# Reading a designed interface, one candidate at a time

Target, HTH luxR-type domain-containing protein (Pseudomonadota): MHPQEHVIRALPDLLSAATIEQVKQHCQQLVSNIGLDFFLIGIESVNGDTPAPRVETNYPAAWMERYSRLEWMGRDPVVRHCRQSAVPLIWHRNRFEDETAQHLFEEASAYGVSAGVATSLRGVGRSQPMMMTVACDARADARTDQWLQMLTPTVHLLCTYAYEAICRIEEACLAASVSLTQREHECLRWAAAGKTSWETSRILRCSESTVNFHIRNIINKLKVSNRRQAVARALAQGLIPV
Starting binder, a 74-residue minibinder: MSSRERQYQFQWELSIDASIYARLKRQGASPERQDEFLRWALRFVRRFLLKHGQDDLAAALDPDLLRDVFEAMS

A model of the two together, with the target as the first chain:
Amino acid sequence: MHPQEHVIRALPDLLSAATIEQVKQHCQQLVSNIGLDFFLIGIESVNGDTPAPRVETNYPAAWMERYSRLEWMGRDPVVRHCRQSAVPLIWHRNRFEDETAQHLFEEASAYGVSAGVATSLRGVGRSQPMMMTVACDARADARTDQWLQMLTPTVHLLCTYAYEAICRIEEACLAASVSLTQREHECLRWAAAGKTSWETSRILRCSESTVNFHIRNIINKLKVSNRRQAVARALAQGLIPV
Amino acid sequence: MSSRERQYQFQWELSIDASIYARLKRQGASPERQDEFLRWALRFVRRFLLKHGQDDLAAALDPDLLRDVFEAMS
């Protein structure tokens, strides 16, 4: 069976995933089956009014660390393209004239992330697209372009099924979604800043017992056991503005 | 950078660091290596927070809290 036909036949298996980790495991296997090494999924989730994007990837850890530390996200032409267009984009250093972009892909190639295909989808009610890129260590030449071009339909379908799978998982968890009151957000913000309930009460001009009441409600709503865990989960879910 | 874009960037970088931490744990990294990564990640998270005026949050963030954040994200 042609490798792309095998992947296409397996795409519905993504819809049976119950967890994001299972989606990742399927993506890693499917990407490998079409001869690629890596994937990165960028998903926007929203808790209240605050975006909480998530990245799921098997890119080399050292590359992701460097990418983050050098703040490449705001300068990455692949990310910019995916925000503006759902048309698949083949990328490597020779696909861009901009020196900043060429530098990004030269650095990525040192980690085996030399060339790839990116695509995106928009969901109803999301301000950012879900984007997916797949990557490999390949020469930045016309033969690689032709090969990746032949893969673009399968990569776009993979993105489509991964997006649907993630949406279904998130919908199944809606009963666990958190809606904090205005006062709860205020108390949480100061708790995250290391303030005691007494200090918070002075800032918010209420009693210490009122702050403790709000903190207890937050702990219950976030389904954690204590204040420290509540701060940690709130940071993880983007509930604390930065 | 807008407040929304700033929040998106912060969460995205946390997600990357959380993924790296989870991978280190899965691969059996020693407690010392895990702590080394947490201290490394903490420097960059604090720098981001300080750059954007979140001095109190940056000061309150320690390696144990960051570990809890990463575990909550996995």

LuxR-type helix-turn-helix domains are best known as DNA-binding modules of bacterial transcription regulators. The target site combines strand residues such as Ile43 and Val55, a proline-bearing loop at Pro51 and Pro53, a helix running from Ala61 to Arg69, and a C-terminal helix (Arg228 to Ala236) followed by a loop ending near Val242. In the starting model, binder helix 1 lay along the strands, the first of these helices and the end loop, while binder helices 3 and 4 met the C-terminal helix. Helix 2 sat near target Glu65 and Arg69.

Every structure and every ranking here is a computed prediction; nothing was measured at the bench. Each candidate was compared with the template, meaning the best design so far.

## 1. p.Phe44Leu + p.Lys51Met

This candidate ranked level with the template, which was kept. Both mutations were in binder helix 2. Phe44 had rested against target Arg69; Leu44 touched Glu71 instead. Residue 51 had no steady target contact before or after. The swap at 44 probably exchanged one modest edge contact for another.

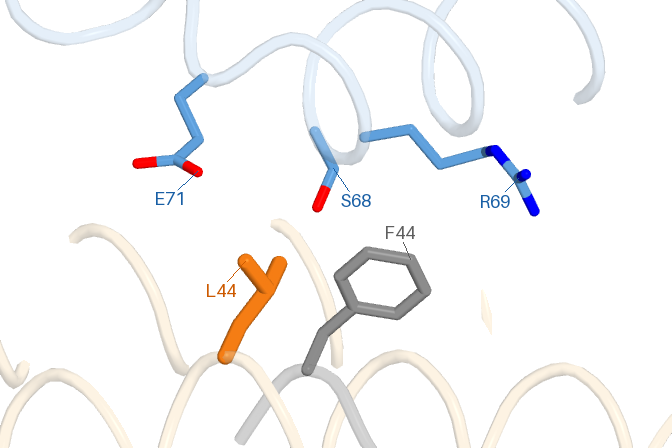
Close-up of p.Phe44Leu, with the old side chain in gray, the new one in orange and target residues Ser68, Arg69 and Glu71 in blue. Throughout, dashed lines are the polar contacts of just the one model drawn; the text counts only contacts that most of the models share.

## 2. p.Phe37Leu + p.Leu57Ala

The candidate was far inferior by the score, and the template stayed. Phe37, in helix 2, had only grazed target Glu65, whereas Leu57, in helix 3, had nestled against Ala192 and Leu235. With both changed, neither residue was placed reliably in the model. Losing hydrophobic bulk at 57 may have contributed, but the pair cannot be separated.

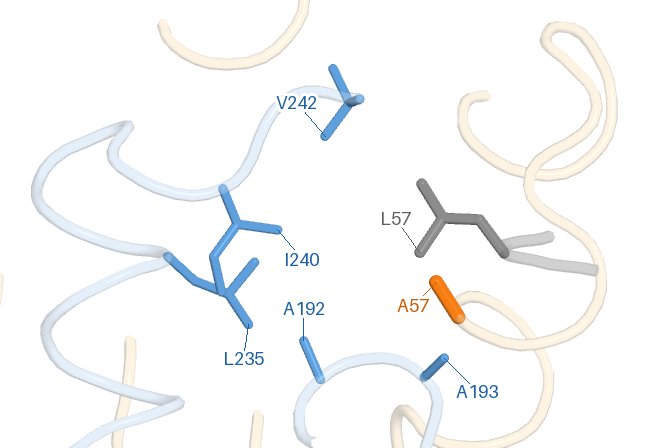
Close-up of p.Leu57Ala with target residues Ala192, Ala193, Leu235, Ile240 and Val242.

## 3. p.Arg6Leu + p.Ile16Val

In silico, this pair underperformed the template, which was retained. Both positions are in helix 1. Arg6 had hydrogen-bonded to the backbone of target Val242 and lain against that residue; Leu6 kept only the second contact. Val16 still met Val55 and Met64, but the salt bridge from binder Asp17 to target Arg69 disappeared. The lost polar contacts plausibly mattered, though neither mutation was tested alone.

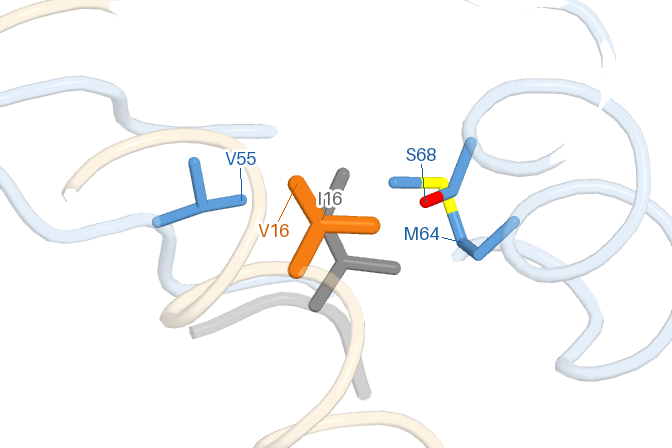
Close-up of p.Ile16Val with target residues Val55, Met64 and Ser68.

## 4. p.Arg23Gln + p.Trp40Ser

The modelled interaction got stronger, and this candidate became the new template. In helix 1, Arg23 had hydrogen-bonded to the backbones of target Thr57 and Tyr59; Gln23 used those of Tyr59 and Ala61 and still touched Ala61. In helix 2, Trp40 had contacted and hydrogen-bonded to Glu65, while Ser40 made only light contact with Glu65 and Arg69. These contacts do not explain the gain, since the smaller serine seemed to do less.

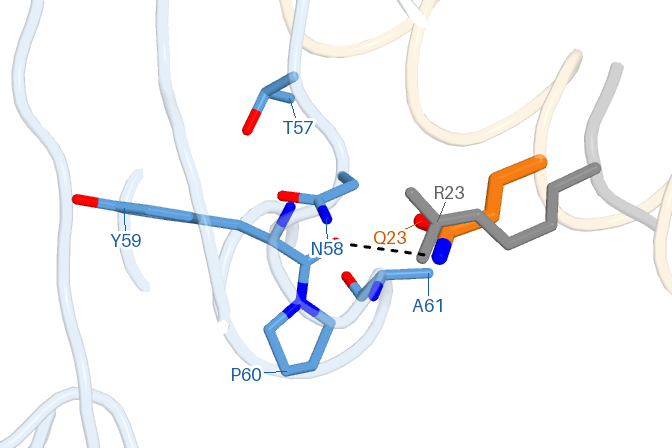
Close-up of p.Arg23Gln with target residues Thr57, Asn58, Tyr59, Pro60 and Ala61.

## 5. p.Tyr8Ala + p.Asp64Thr

Neither better nor worse by the score, this candidate left the template in place. Tyr8, in helix 1, had reached target Glu44, Pro51 and Pro53; Ala8 kept only Pro51. At the start of helix 4, the backbone of Asp64 had hydrogen-bonded to Arg228, and Thr64 made just a slight contact there. Binder Trp12 gained Ile43, which may have offset part of the loss.

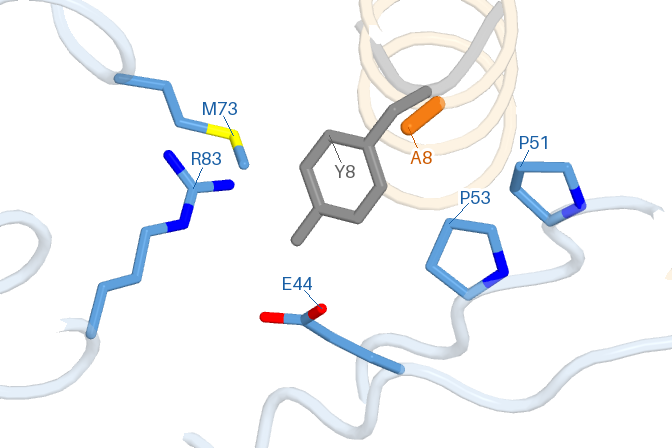
Close-up of p.Tyr8Ala with target residues Glu44, Pro51, Pro53, Met73 and Arg83.

## 6. p.Leu14Phe + p.Ile20Val

This one ranked far worse, so the template did not change. Both residues are in helix 1. Position 14 stayed at the margin of target Leu235, and Val20 kept the contacts of Ile20 with Ala61, Met64 and Glu65. Elsewhere, binder Leu57 lost Leu235. The contacts do not account for so large a drop; the extra bulk of Phe14 may have been hard to accommodate, but that is only a guess.

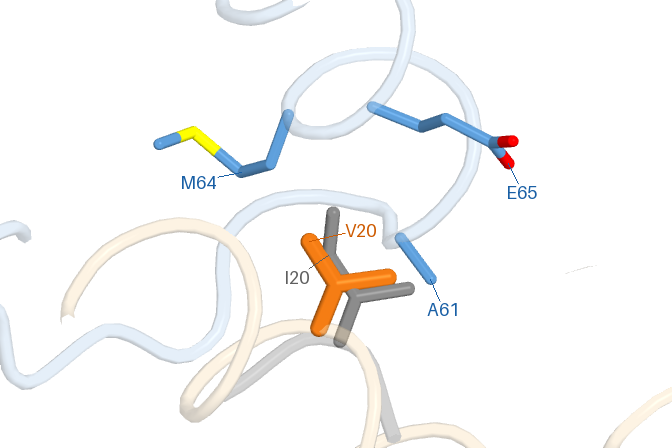
Close-up of p.Ile20Val with target residues Ala61, Met64 and Glu65.

## 7. p.Ile20Thr + p.Ala72Ile

Here the candidate outperformed the template in silico and replaced it. In helix 1, Thr20 held on to target Ala61 and Met64 but gave up Glu65. In helix 4, Ala72 had hardly reached the target, whereas Ile72 settled against Ala232, Arg233 and Ala236. The larger hydrophobic side chain at 72 is a plausible source of the gain, although p.Ile20Thr arrived with it.

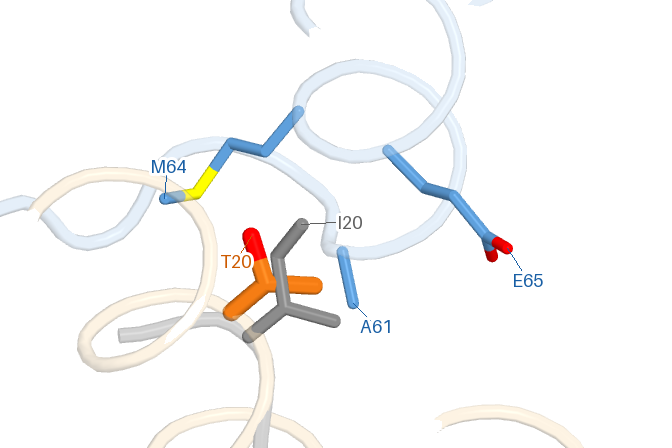
Close-up of p.Ile20Thr with target residues Ala61, Met64 and Glu65.

## 8. p.Glu13Asp + p.Leu65Ile

The modelled interaction weakened, and the template was kept. Glu13, in helix 1, had hydrogen-bonded to target Ser68; the shorter Asp13 only brushed it. In helix 4, Ile65 kept Arg228 and Ala232 but lost Val231. Binder Trp12 also let go of Gly42, Ile43 and Glu44. The shorter acid probably reached Ser68 less well, yet the blame cannot be divided.

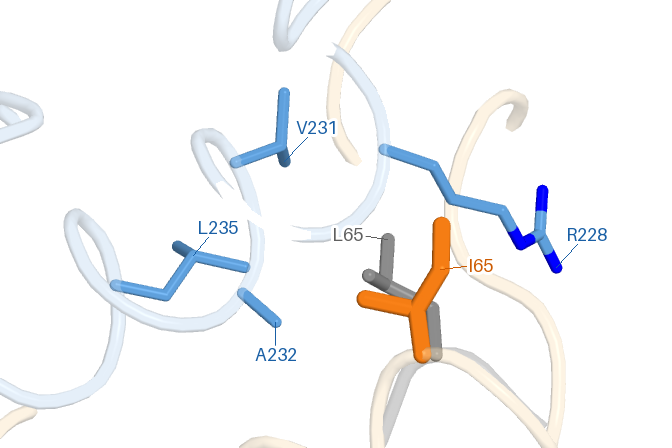
Close-up of p.Leu65Ile with target residues Arg228, Val231, Ala232 and Leu235.

## 9. p.Gln7His + p.Phe44Gln

By the score, this candidate was inferior, and the template stood. In helix 1, Gln7 had hydrogen-bonded to the backbones of target Ile240 and Val242; His7 turned to those of Pro51 and Gly238. In helix 2, Phe44 had touched Ser68, Arg69 and Glu71, while Gln44 hydrogen-bonded to Arg69 and to the backbone of Ser68. Contacts were traded more than lost, so they give no clear reason for the result.

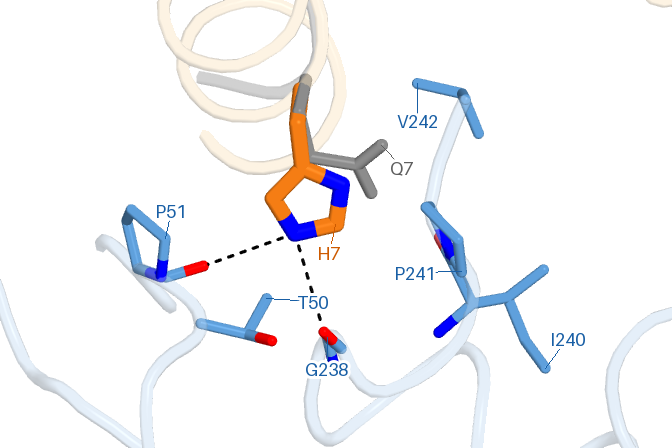
Close-up of p.Gln7His with target residues Thr50, Pro51, Gly238, Ile240, Pro241 and Val242.

## 10. p.Ile16Phe + p.Gln27Glu

The candidate ranked better and became the template. Both mutations were in helix 1. Ile16 had touched only target Tyr67 in this template; Phe16 met Val55, Met64, Tyr67 and Ser68. Gln27 had skimmed Ala61, and Glu27 hydrogen-bonded to its backbone. The larger aromatic ring likely covered more of the mostly apolar patch, though the share owed to Glu27 is unknown.

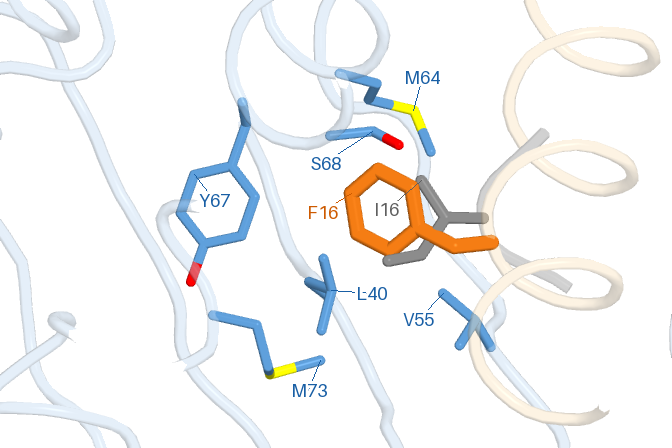
Close-up of p.Ile16Phe with target residues Leu40, Val55, Met64, Tyr67, Ser68 and Met73.

## 11. p.Gln7His + p.Gln9Glu

No real difference in rank appeared, and the template stayed. Both residues are in helix 1. His7 kept Pro51 and Pro241 and hydrogen-bonded to the backbones of target Gly238 and Ile240, where Gln7 had used Ile240 and Val242. Residue 9 had no steady target contact either way, so its new charge probably had little to act on.

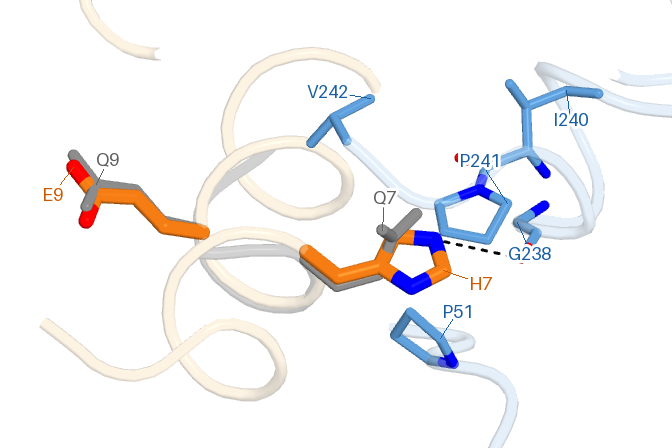
Close-up of p.Gln7His and p.Gln9Glu with target residues Pro51, Gly238, Ile240, Pro241 and Val242.

## 12. p.Tyr8Arg + p.Ser15Ala

The candidate matched the template, which was not replaced. In helix 1, Tyr8 had leaned on target Pro51; Arg8 formed a salt bridge with Glu44 and touched Gln128. Ser15, in the same helix, had hydrogen-bonded to the backbones of Pro53 and Val55, and Ala15 kept only contact with Pro53. The gained charge pair and the lost hydrogen bonds may have balanced out.

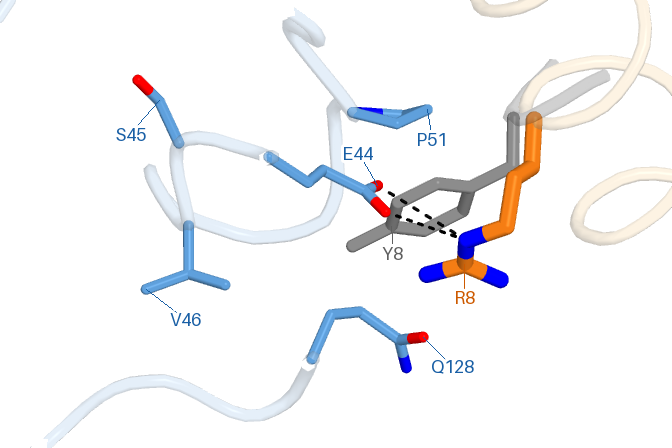
Close-up of p.Tyr8Arg with target residues Glu44, Ser45, Val46, Pro51 and Gln128.

## 13. p.Tyr8Arg + p.Gln9Glu

Once more the score hardly separated candidate and template, and the template was kept. Arg8 paired with target Glu44 and stayed against Pro51, but it also came close to Arg83, which has the same charge. Glu9 again found no steady partner. Repulsion from Arg83 may have offset the attraction to Glu44.

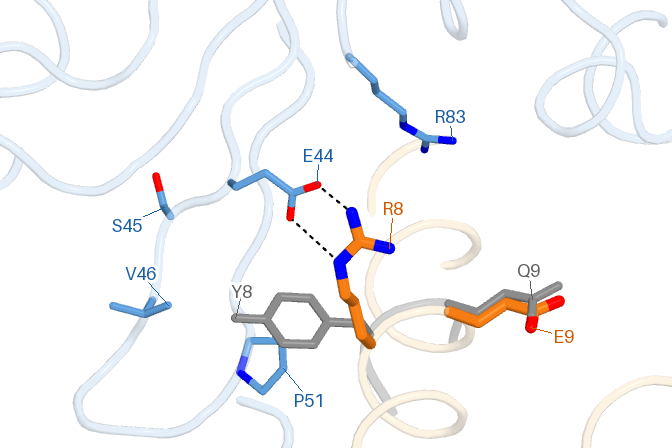
Close-up of p.Tyr8Arg and p.Gln9Glu with target residues Glu44, Ser45, Val46, Pro51 and Arg83.

## 14. p.Tyr8Leu + p.Phe44Gln

This candidate performed on a par with the template, which remained. Leu8 in helix 1 covered target Pro51 and Pro53, where Tyr8 had met only Pro51. In helix 2, Phe44 had touched Arg69 and Glu71; Gln44 instead hydrogen-bonded to the backbone of Ser68. A small apolar gain and an altered edge contact plausibly came out even.

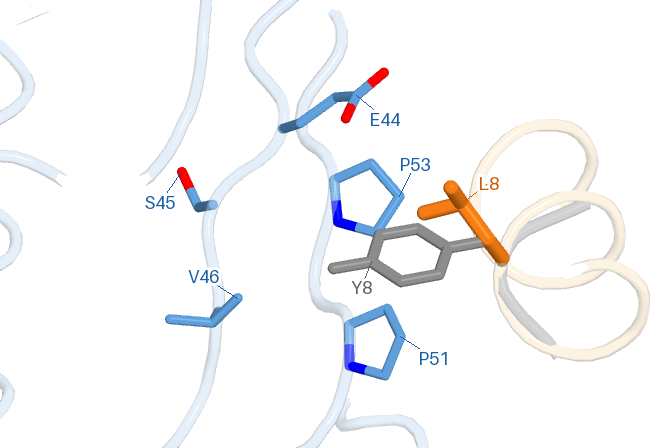
Close-up of p.Tyr8Leu with target residues Glu44, Ser45, Val46, Pro51 and Pro53.

## 15. p.Gln7Ala + p.Gln11Tyr

The rank was essentially unchanged, and the template held. Both positions are in helix 1. Ala7 kept target Pro51 but lost Pro241 and the hydrogen bonds to the backbones of Ile240 and Val242. Tyr11 stayed on Pro53 and Gly238 and moved its hydrogen bond from the backbone of Leu235 to that of Ile240. That new bond may have partly covered for the missing Gln7.

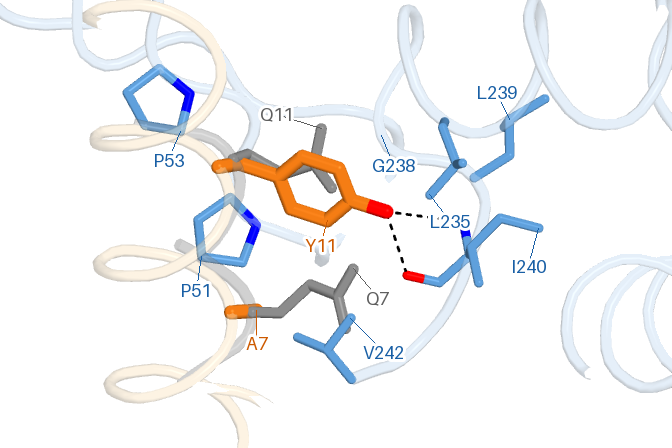
Close-up of p.Gln11Tyr and p.Gln7Ala with target residues Pro51, Pro53, Leu235, Gly238, Leu239, Ile240 and Val242.

## 16. p.Asp64Gln + p.Leu65Ile

Candidate and template tied in the ranking, so nothing was carried forward. Both mutations were in helix 4. Residue 64 made slight contact with target Arg228 in either form. Ile65 kept Arg228 but lost Val231 and Ala232, which had also touched Leu65. The contacts do not show why this loss cost nothing.

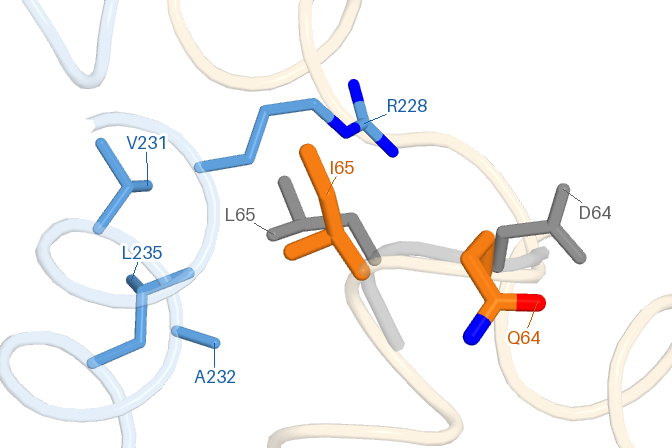
Close-up of p.Leu65Ile and p.Asp64Gln with target residues Arg228, Val231, Ala232 and Leu235.

## 17. p.Ala41Ser + p.Asp64Val

The score stayed about level, and so did the template. Ser41, in helix 2, grazed target Arg69 just as Ala41 had, and Val64, in helix 4, remained marginal to Arg228. Both side chains probably sit too far out for their polarity to matter much.

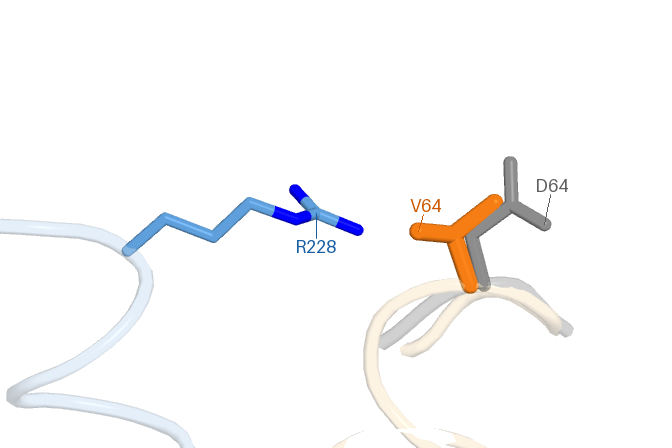
Close-up of p.Asp64Val with target residue Arg228.

## 18. p.Leu14Trp + p.Phe16Tyr

This candidate ranked worse than the template, which was kept. Both residues are in helix 1. Trp14 made firmer contact with target Leu235, and Tyr16 kept all of Phe16's contacts while adding a hydrogen bond to the backbone of Met64. Binder Gln11, however, lost its hydrogen bond to the backbone of Leu235. The local gains do not explain the poorer rank.

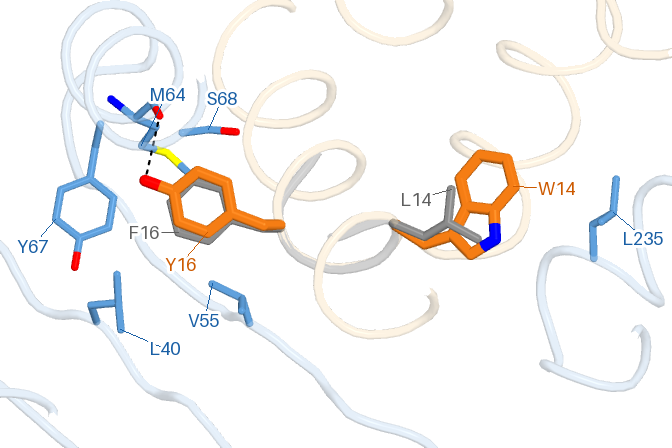
Close-up of p.Phe16Tyr and p.Leu14Trp with target residues Leu40, Val55, Met64, Tyr67, Ser68 and Leu235.

## The final design

The best design was the candidate from section 10, predicted to be far better than the start. It carries p.Ile16Phe, p.Ile20Thr, p.Arg23Gln, p.Gln27Glu, p.Trp40Ser and p.Ala72Ile.

Final binder: MSSRERQYQFQWELSFDASTYAQLKREGASPERQDEFLRSALRFVRRFLLKHGQDDLAAALDPDLLRDVFEIMS

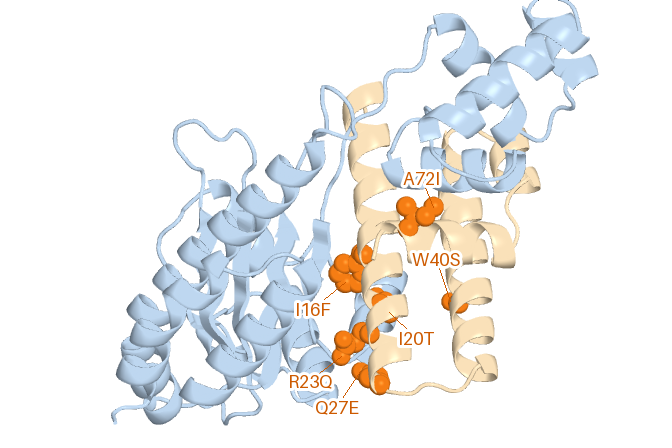
The whole final complex, with the target in pale blue, the binder in pale orange and the side chains that differ from the start as orange spheres.

## What this target wants from a binder

The predictions favor a helix 1 that offers an aromatic residue at 16 to target Val55, Met64 and Tyr67. Phenylalanine came with a gain, while valine and tyrosine came with losses, always alongside a second mutation. Nearby, threonine at 20, glutamine at 23 and glutamate at 27 all belong to the best design, with their separate shares unknown.

Against the C-terminal helix, the models favor hydrophobic side chains: leucine at 57 and isoleucine at 72, facing target alanines. Leucine at 65 is a reasonable default, but isoleucine there ranked worse in one pair and level in another. Arg6, near Val242, and Glu13, near Ser68, look worth keeping, although each was changed only once and in company.

Larger aromatics at 14 are best avoided, since both pairs containing one ranked lower. Positions 8 and 64 tolerated every replacement tried, and 9 tolerated its one change, so they offer freedom more than affinity in these predictions. Positions 7 and 44 gave mixed or neutral results, and no replacement there improved the rank. The broader lesson is that an added contact did not guarantee a better prediction, and only single mutations could settle which partner mattered.